User: Which surface of this copper-binding protein does my 75-residue minibinder cover?

Target: MKKTLLAFAVLAGLTTTTASAQAGASMQGMPMKGAVKVGRGSGIVIAIDPKAAKVTIKHGPIAALSWPAMTMAFTAIPPALLKTVKVGQRVDFAMRMRGSVAEVTAIRAR

Starting binder: SLPDRHTFIFYPLDNGDVLIADVRNINGIITFDMIFKGELLERTIYRNLTEDQFTEAFMMFIKRSAEELERLKQQ

Folding the sequences together gives this model.
Amino acid sequence: MKKTLLAFAVLAGLTTTTASAQAGASMQGMPMKGAVKVGRGSGIVIAIDPKAAKVTIKHGPIAALSWPAMTMAFTAIPPALLKTVKVGQRVDFAMRMRGSVAEVTAIRAR
Amino acid sequence: SLPDRHTFIFYPLDNGDVLIADVRNINGIITFDMIFKGELLERTIYRNLTEDQFTEAFMMFIKRSAEELERLKQQ
Repeated sequence: MKKTLLAFAVLAGLTTTTASAQAGASMQGMPMKGAVKVGRGSGIVIAIDPKAAKVTIKHGPIAALSWPAMTMAFTAIPPALLKTVKVGQRVDFAMRMRGSVAEVTAIRAR
Repeated sequence: SLPDRHTFIFYPLDNGDVLIADVRNINGIITFDMIFKGELLERTIYRNLTEDQFTEAFMMFIKRSAEELERLKQQ
């Protein structure tokens, strides 16, 4: 079986932007759903990168954002928050999406 | 223009496997990859998104990743 063909096709430039104009219902005057961009979560600190001001957390769902359990890095704002936690600690945290960046704005060991 | 970034997200499955989401923005080219057991399952590419558009695309990508995670759990 040659799985190389699949990888080759993918490497050959699978480029698609599929932003269809949603020909949805007529009433488009959306006020807002401006997605909720703030949430709270709990998890275990997996890694801390002080130079990048990042903390990686293996966390449970973040209900306000409809996020599943996952492990990802957050930028600590301010970076000094990282001095209050250690790898392996169970934490509660507050986060927000700031533009394209997921930020932790409060974090506390449990 | 959005700053360059490269972020991994890990979604564990019960059997120890991991669905990996790879989010890149390099020189205005945005690539969202879903990877499982070393294989690329899905790639989406955008160009020159505003910050708001990137945020919406990123939130959609997390939703897509959660849907794929559920599908993989049923296998």

Reply: The binder's first strand lies along target strand residues M70 to M72, while its helix covers target L65, W67, P68, M97 and the G99–S100 loop. All structures and changes in binding described here are computed, not measured.

User: What about the binder edits L40->I/E51->T?

Reply: L40, on strand four, has no lasting target contact; E51, on the helix, rests against target G99. Computed binding goes down. No reliable pose emerges, leaving the cause open.

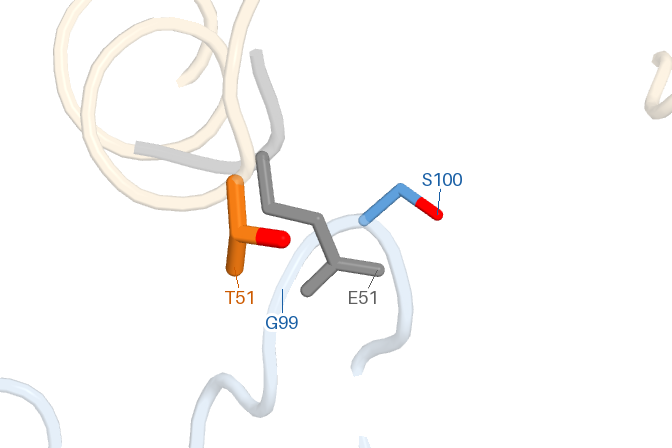
E51->T near target G99 and S100, with the old side chain gray, the new one orange and target residues blue. Each close-up shows one of several predicted models, with close polar atoms joined by dashes; the text follows the consensus of the predictions, so the two can differ.

User: And L40->A/E51->R?

Reply: These replace the same leucine and the glutamate beside target G99. The variant comes out far behind in the prediction, with no clear placement. Lost hydrophobic bulk or reversed charge could be responsible.

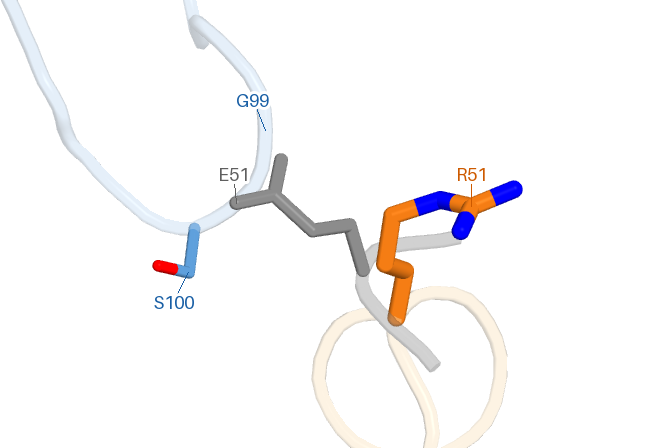
E51->R overlaid on the earlier pose, near target G99 and S100.

User: What does F10->Q/R43->Y do?

Reply: F10, on strand one, leans on target T71 and pairs with its backbone; R43, on strand four, lacks a steady partner. The edits are expected to hurt badly. The geometry is too uncertain to say why.

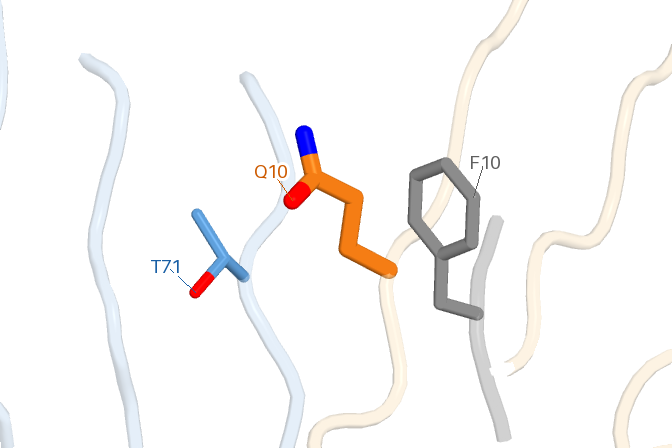
F10->Q beside target T71.

User: How about R5->E/Y46->H?

Reply: R5, on strand one, hydrogen-bonds to target S100's backbone; Y46, on strand four, makes no consistent contact. Computed binding drops sharply. Without a dependable pose, neither edit can be singled out.

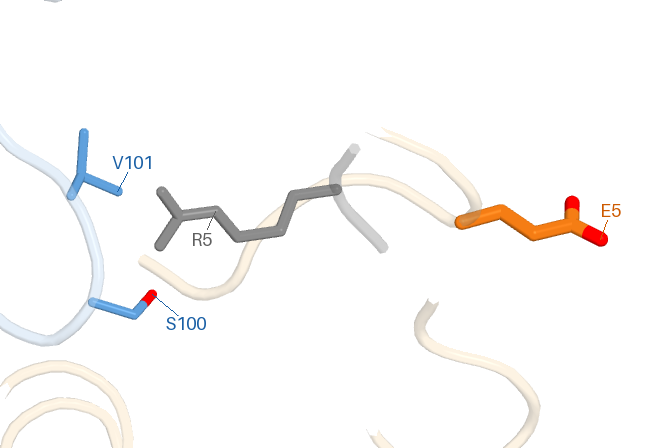
R5->E overlaid on the earlier pose, near target S100 and V101.

User: And I45->Y/M59->L?

Reply: I45, on strand four, has no regular partner, while helix residue M59 nestles against target L65 and W67. The pair is computed to be unfavorable, with an unsettled pose. Leucine stays hydrophobic, so its shape, or the added tyrosine, may be at fault.

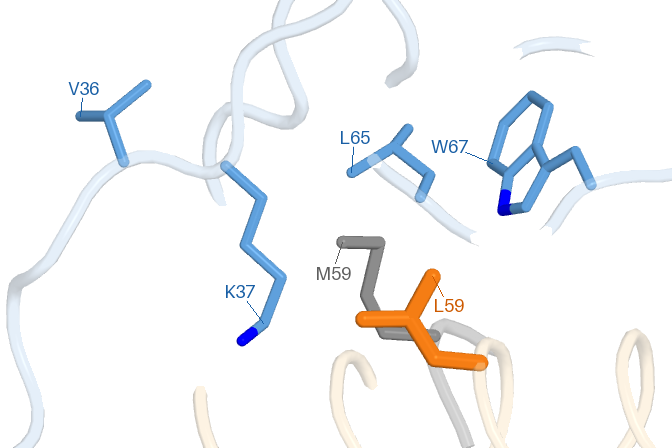
M59->L among target V36, K37, L65 and W67.

User: What happens with F8->L/L40->F/F58->Y?

Reply: F8, on strand one, grazes target T71 and M72, L40 has no steady contact, and helix residue F58 presses against target W67 and M97. This is predicted to destabilize the complex greatly. New contacts are unclear, but a hydroxyl may suit that nonpolar patch poorly.

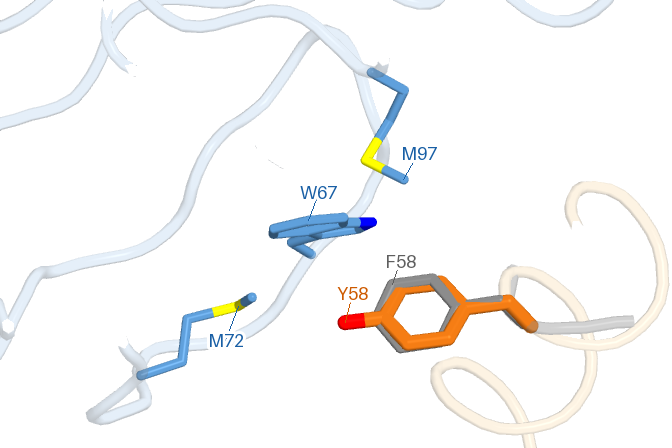
F58->Y overlaid on the earlier pose, with target W67, M72 and M97.

User: And F10->E/T55->M?

Reply: F10 pairs with target T71, and helix residue T55 hydrogen-bonds to target G99's backbone. The prediction puts this far behind the start, which remains the running best. No trustworthy pose results, though losing threonine's hydroxyl plausibly contributes.

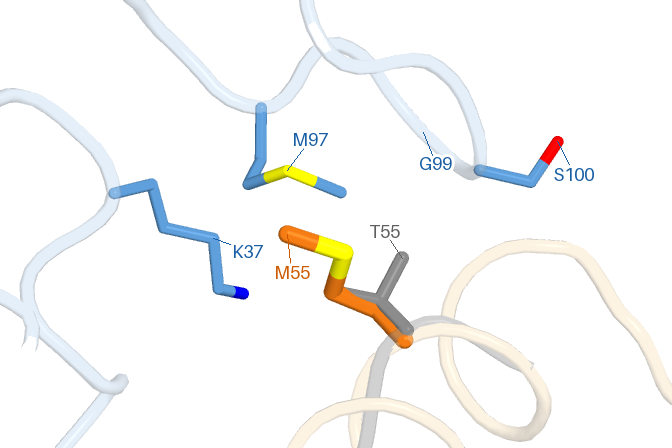
T55->M overlaid on the earlier pose, with target K37, M97, G99 and S100.

User: What about F8->Y/F10->E?

Reply: F8 skims target T71 and M72, and F10 lies against T71. Computed binding goes up greatly, making this the running best. The binder shifts, with Y8 still touching lightly and E10 keeping the backbone bond without the packing. Strand pairing evidently needs no ring at position 10, but these contacts do not explain the gain.

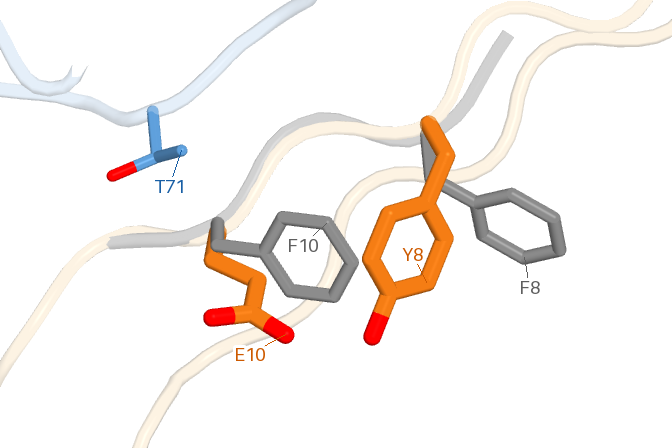
F8->Y/F10->E beside target T71, with the old binder overlaid on the new pose.

User: From there, P12->M/F58->H?

Reply: P12, on strand one, brushes target A69; F58 sits against target W67, M97 and S100. The edits are computed to be highly unfavorable, and placement is uncertain. Histidine, like tyrosine, may be too polar here, although neither is tested alone.

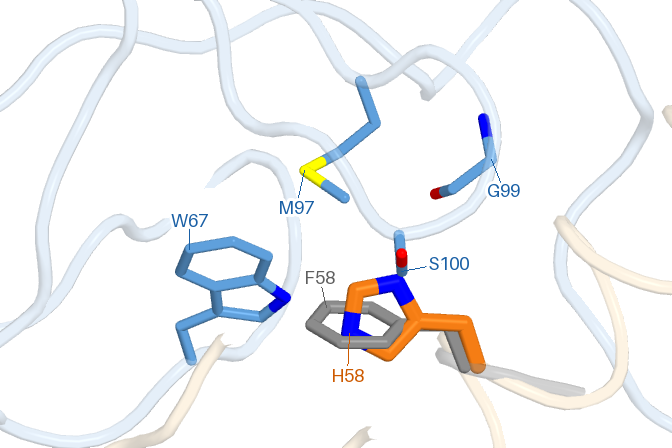
F58->H overlaid on the earlier pose, with target W67, M97, G99 and S100.

User: And R43->S/M59->Y?

Reply: R43 now lightly meets target A19, S20 and A21, while M59 covers target L65 and W67. The variant is expected to hurt considerably. Its pose is unresolved, but a rigid ring might crowd the space that flexible methionine fills.

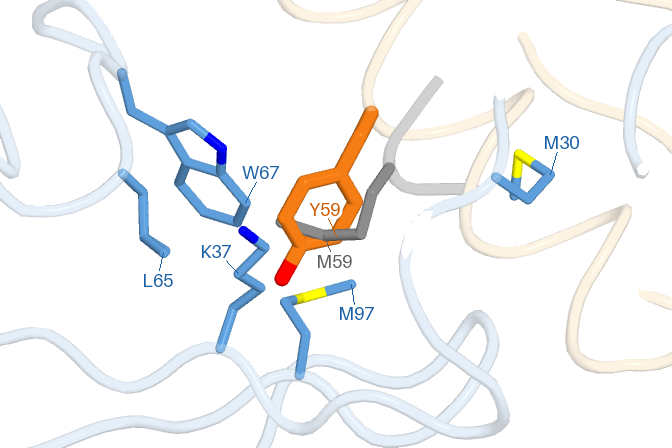
M59->Y among target M30, K37, L65, W67 and M97.

User: What does E42->G do alone?

Reply: E42, on strand four, only grazes target T17 and A19. Computed binding falls steeply, with no reliable arrangement. Such faint contacts hardly explain it; glycine's flexibility may instead loosen the binder's sheet.

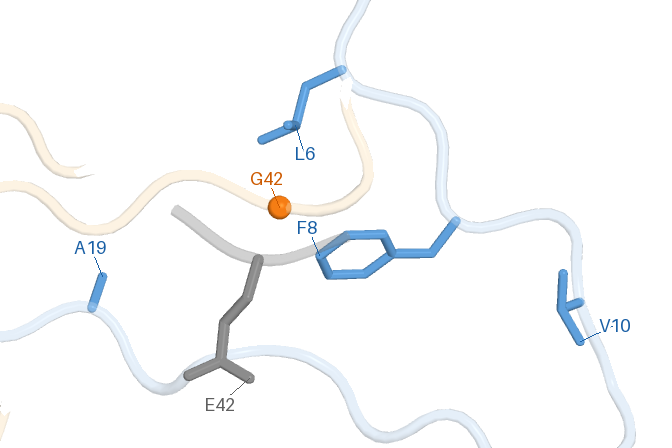
E42->G with target L6, F8, V10 and A19.

User: How about R5->T/Y8->M/M59->I?

Reply: R5 now rests on target V101, Y8 skims target T71 and M72, and M59 meets target L65 and W67. Predicted binding is about level, so the running best stays. In a shifted pose, T5 hydrogen-bonds to target S100, M8 remains peripheral and I59 moves to target A35 and M97. Binder T55 gains target M97 and binder L69 gains target P68, but F58 loses target W67. Gains and losses may cancel.

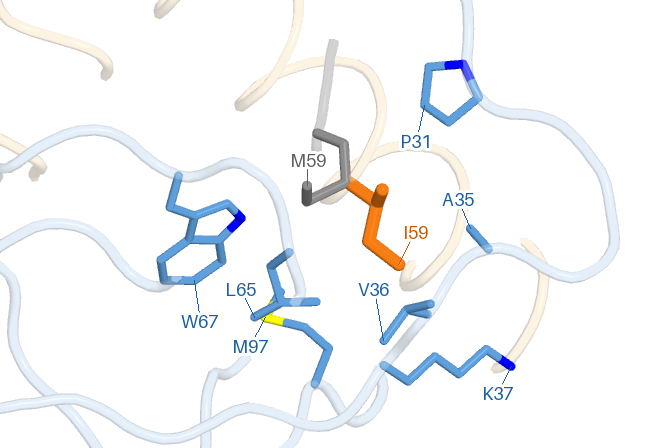
M59->I among target P31, A35, V36, K37, L65, W67 and M97.

User: And Y11->F/T44->I/I45->V?

Reply: Y11, on strand one, lies over target P68 and M70. On strand four, T44 lacks a steady contact and I45 brushes target Q22. This comes out ahead in the prediction and becomes the running best. F11 keeps both partners, while I44 and V45 have none. Target K37 trades binder T55 for M59, and binder L69 reaches target P68. Phenylalanine may better match its nonpolar neighbors, or the other edits may steady the sheet.

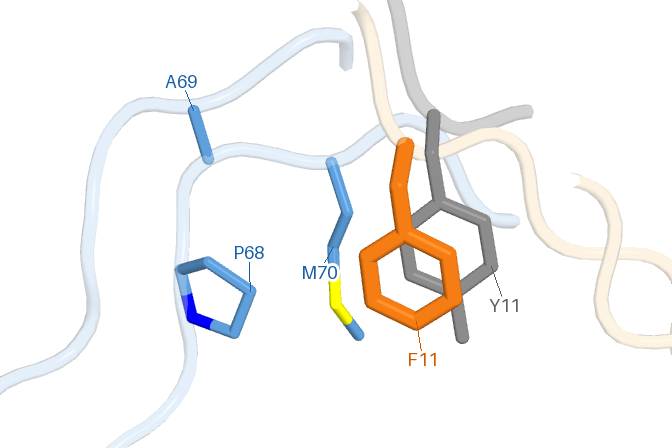
Y11->F beside target P68, A69 and M70.

User: What about F54->A?

Reply: F54, on the helix, leans against target G99 and S100. The edit is predicted to stabilize the complex and is carried forward. A54 touches only G99, and the binder shifts. T55 gains a backbone-to-backbone hydrogen bond with target G99 and takes target K37 back from M59. The smaller side chain probably lets the helix settle against the loop.

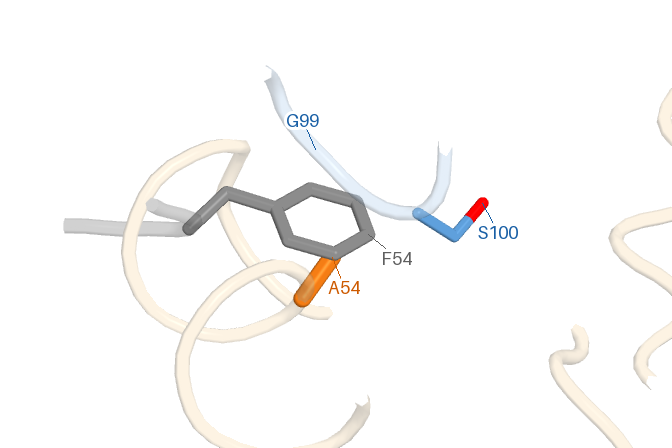
F54->A beside target G99 and S100.

User: And V45->I/M60->E?

Reply: V45 now just reaches target A21, and helix residue M60 contacts target M30. Computed binding is essentially unchanged, so neither edit is kept. The pose moves and neither new residue holds a contact, suggesting that the old ones are dispensable.

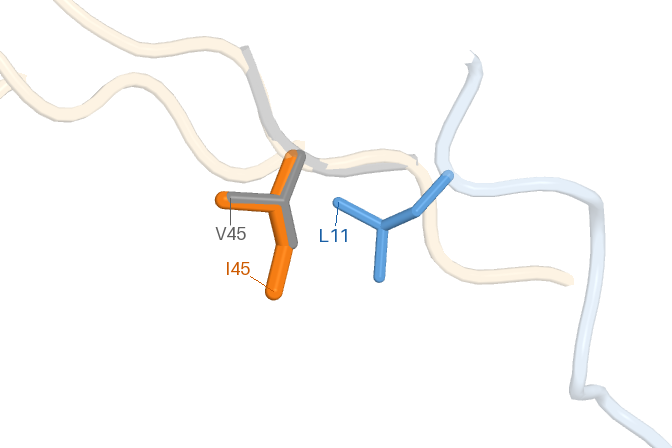
V45->I with target L11, the old binder overlaid on the new pose.

User: What does R5->D/T7->N do?

Reply: On strand one, R5 now has no stable partner, and T7 grazes target M72 and S100. The pair is expected to help and becomes the running best. With the binder repositioned, D5 forms a salt bridge with target K54 and touches target V101. N7 fits against target M72 and A73, hydrogen-bonding to the latter's backbone, and binder H6's backbone bonds to target K54. These polar links likely anchor the strand. Negative charge alone may not suffice, since the earlier variant containing R5->E falls far behind.

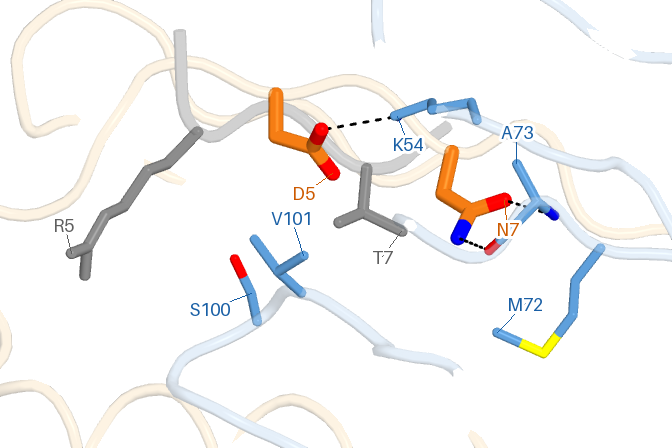
R5->D/T7->N with target K54, M72, A73, S100 and V101.

User: Which design is best overall, and what does this target want?

Reply: The best carries R5->D/T7->N/F8->Y/F10->E/Y11->F/T44->I/I45->V/F54->A. It comes out far ahead of the start in the prediction, with a confidently modelled interface.

Its sequence: SLPDDHNYIEFPLDNGDVLIADVRNINGIITFDMIFKGELLERIVYRNLTEDQATEAFMMFIKRSAEELERLKQQ

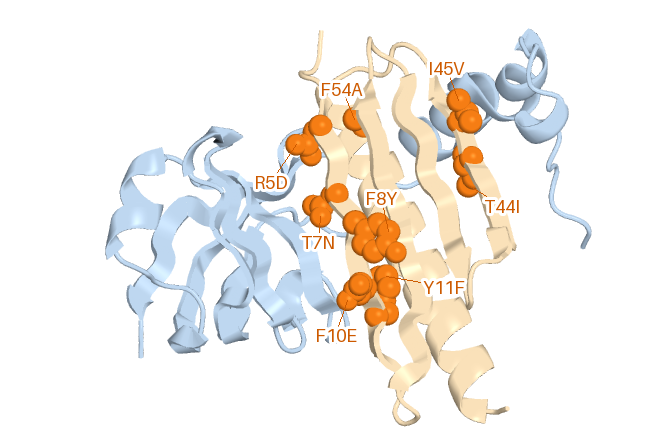
The whole final complex, with the target pale blue, the binder pale orange and side chains differing from the start as orange spheres.

The predictions favor a first strand that pairs with target T71 through the backbone at position 10, flanked by hydrophobic I9 and F11 over target P68, M70 and M72. Y8 and E10 are favored as a pair, as are acidic D5 near target K54 and the N7 amide near target A73.

On the helix, they favor nonpolar F58, M59 and I62 around target W67, with A66 against target P68. Beside target G99, they favor a small residue at 54 and hydrogen-bonding threonine at 55. Binder E51 rests on target R98, and D52 forms a salt bridge with target K37.

They disfavor glycine at 42. Polar rings at 58, leucine or tyrosine at 59, methionine at 55 and threonine or arginine at 51 also look risky, though each appears only alongside other edits.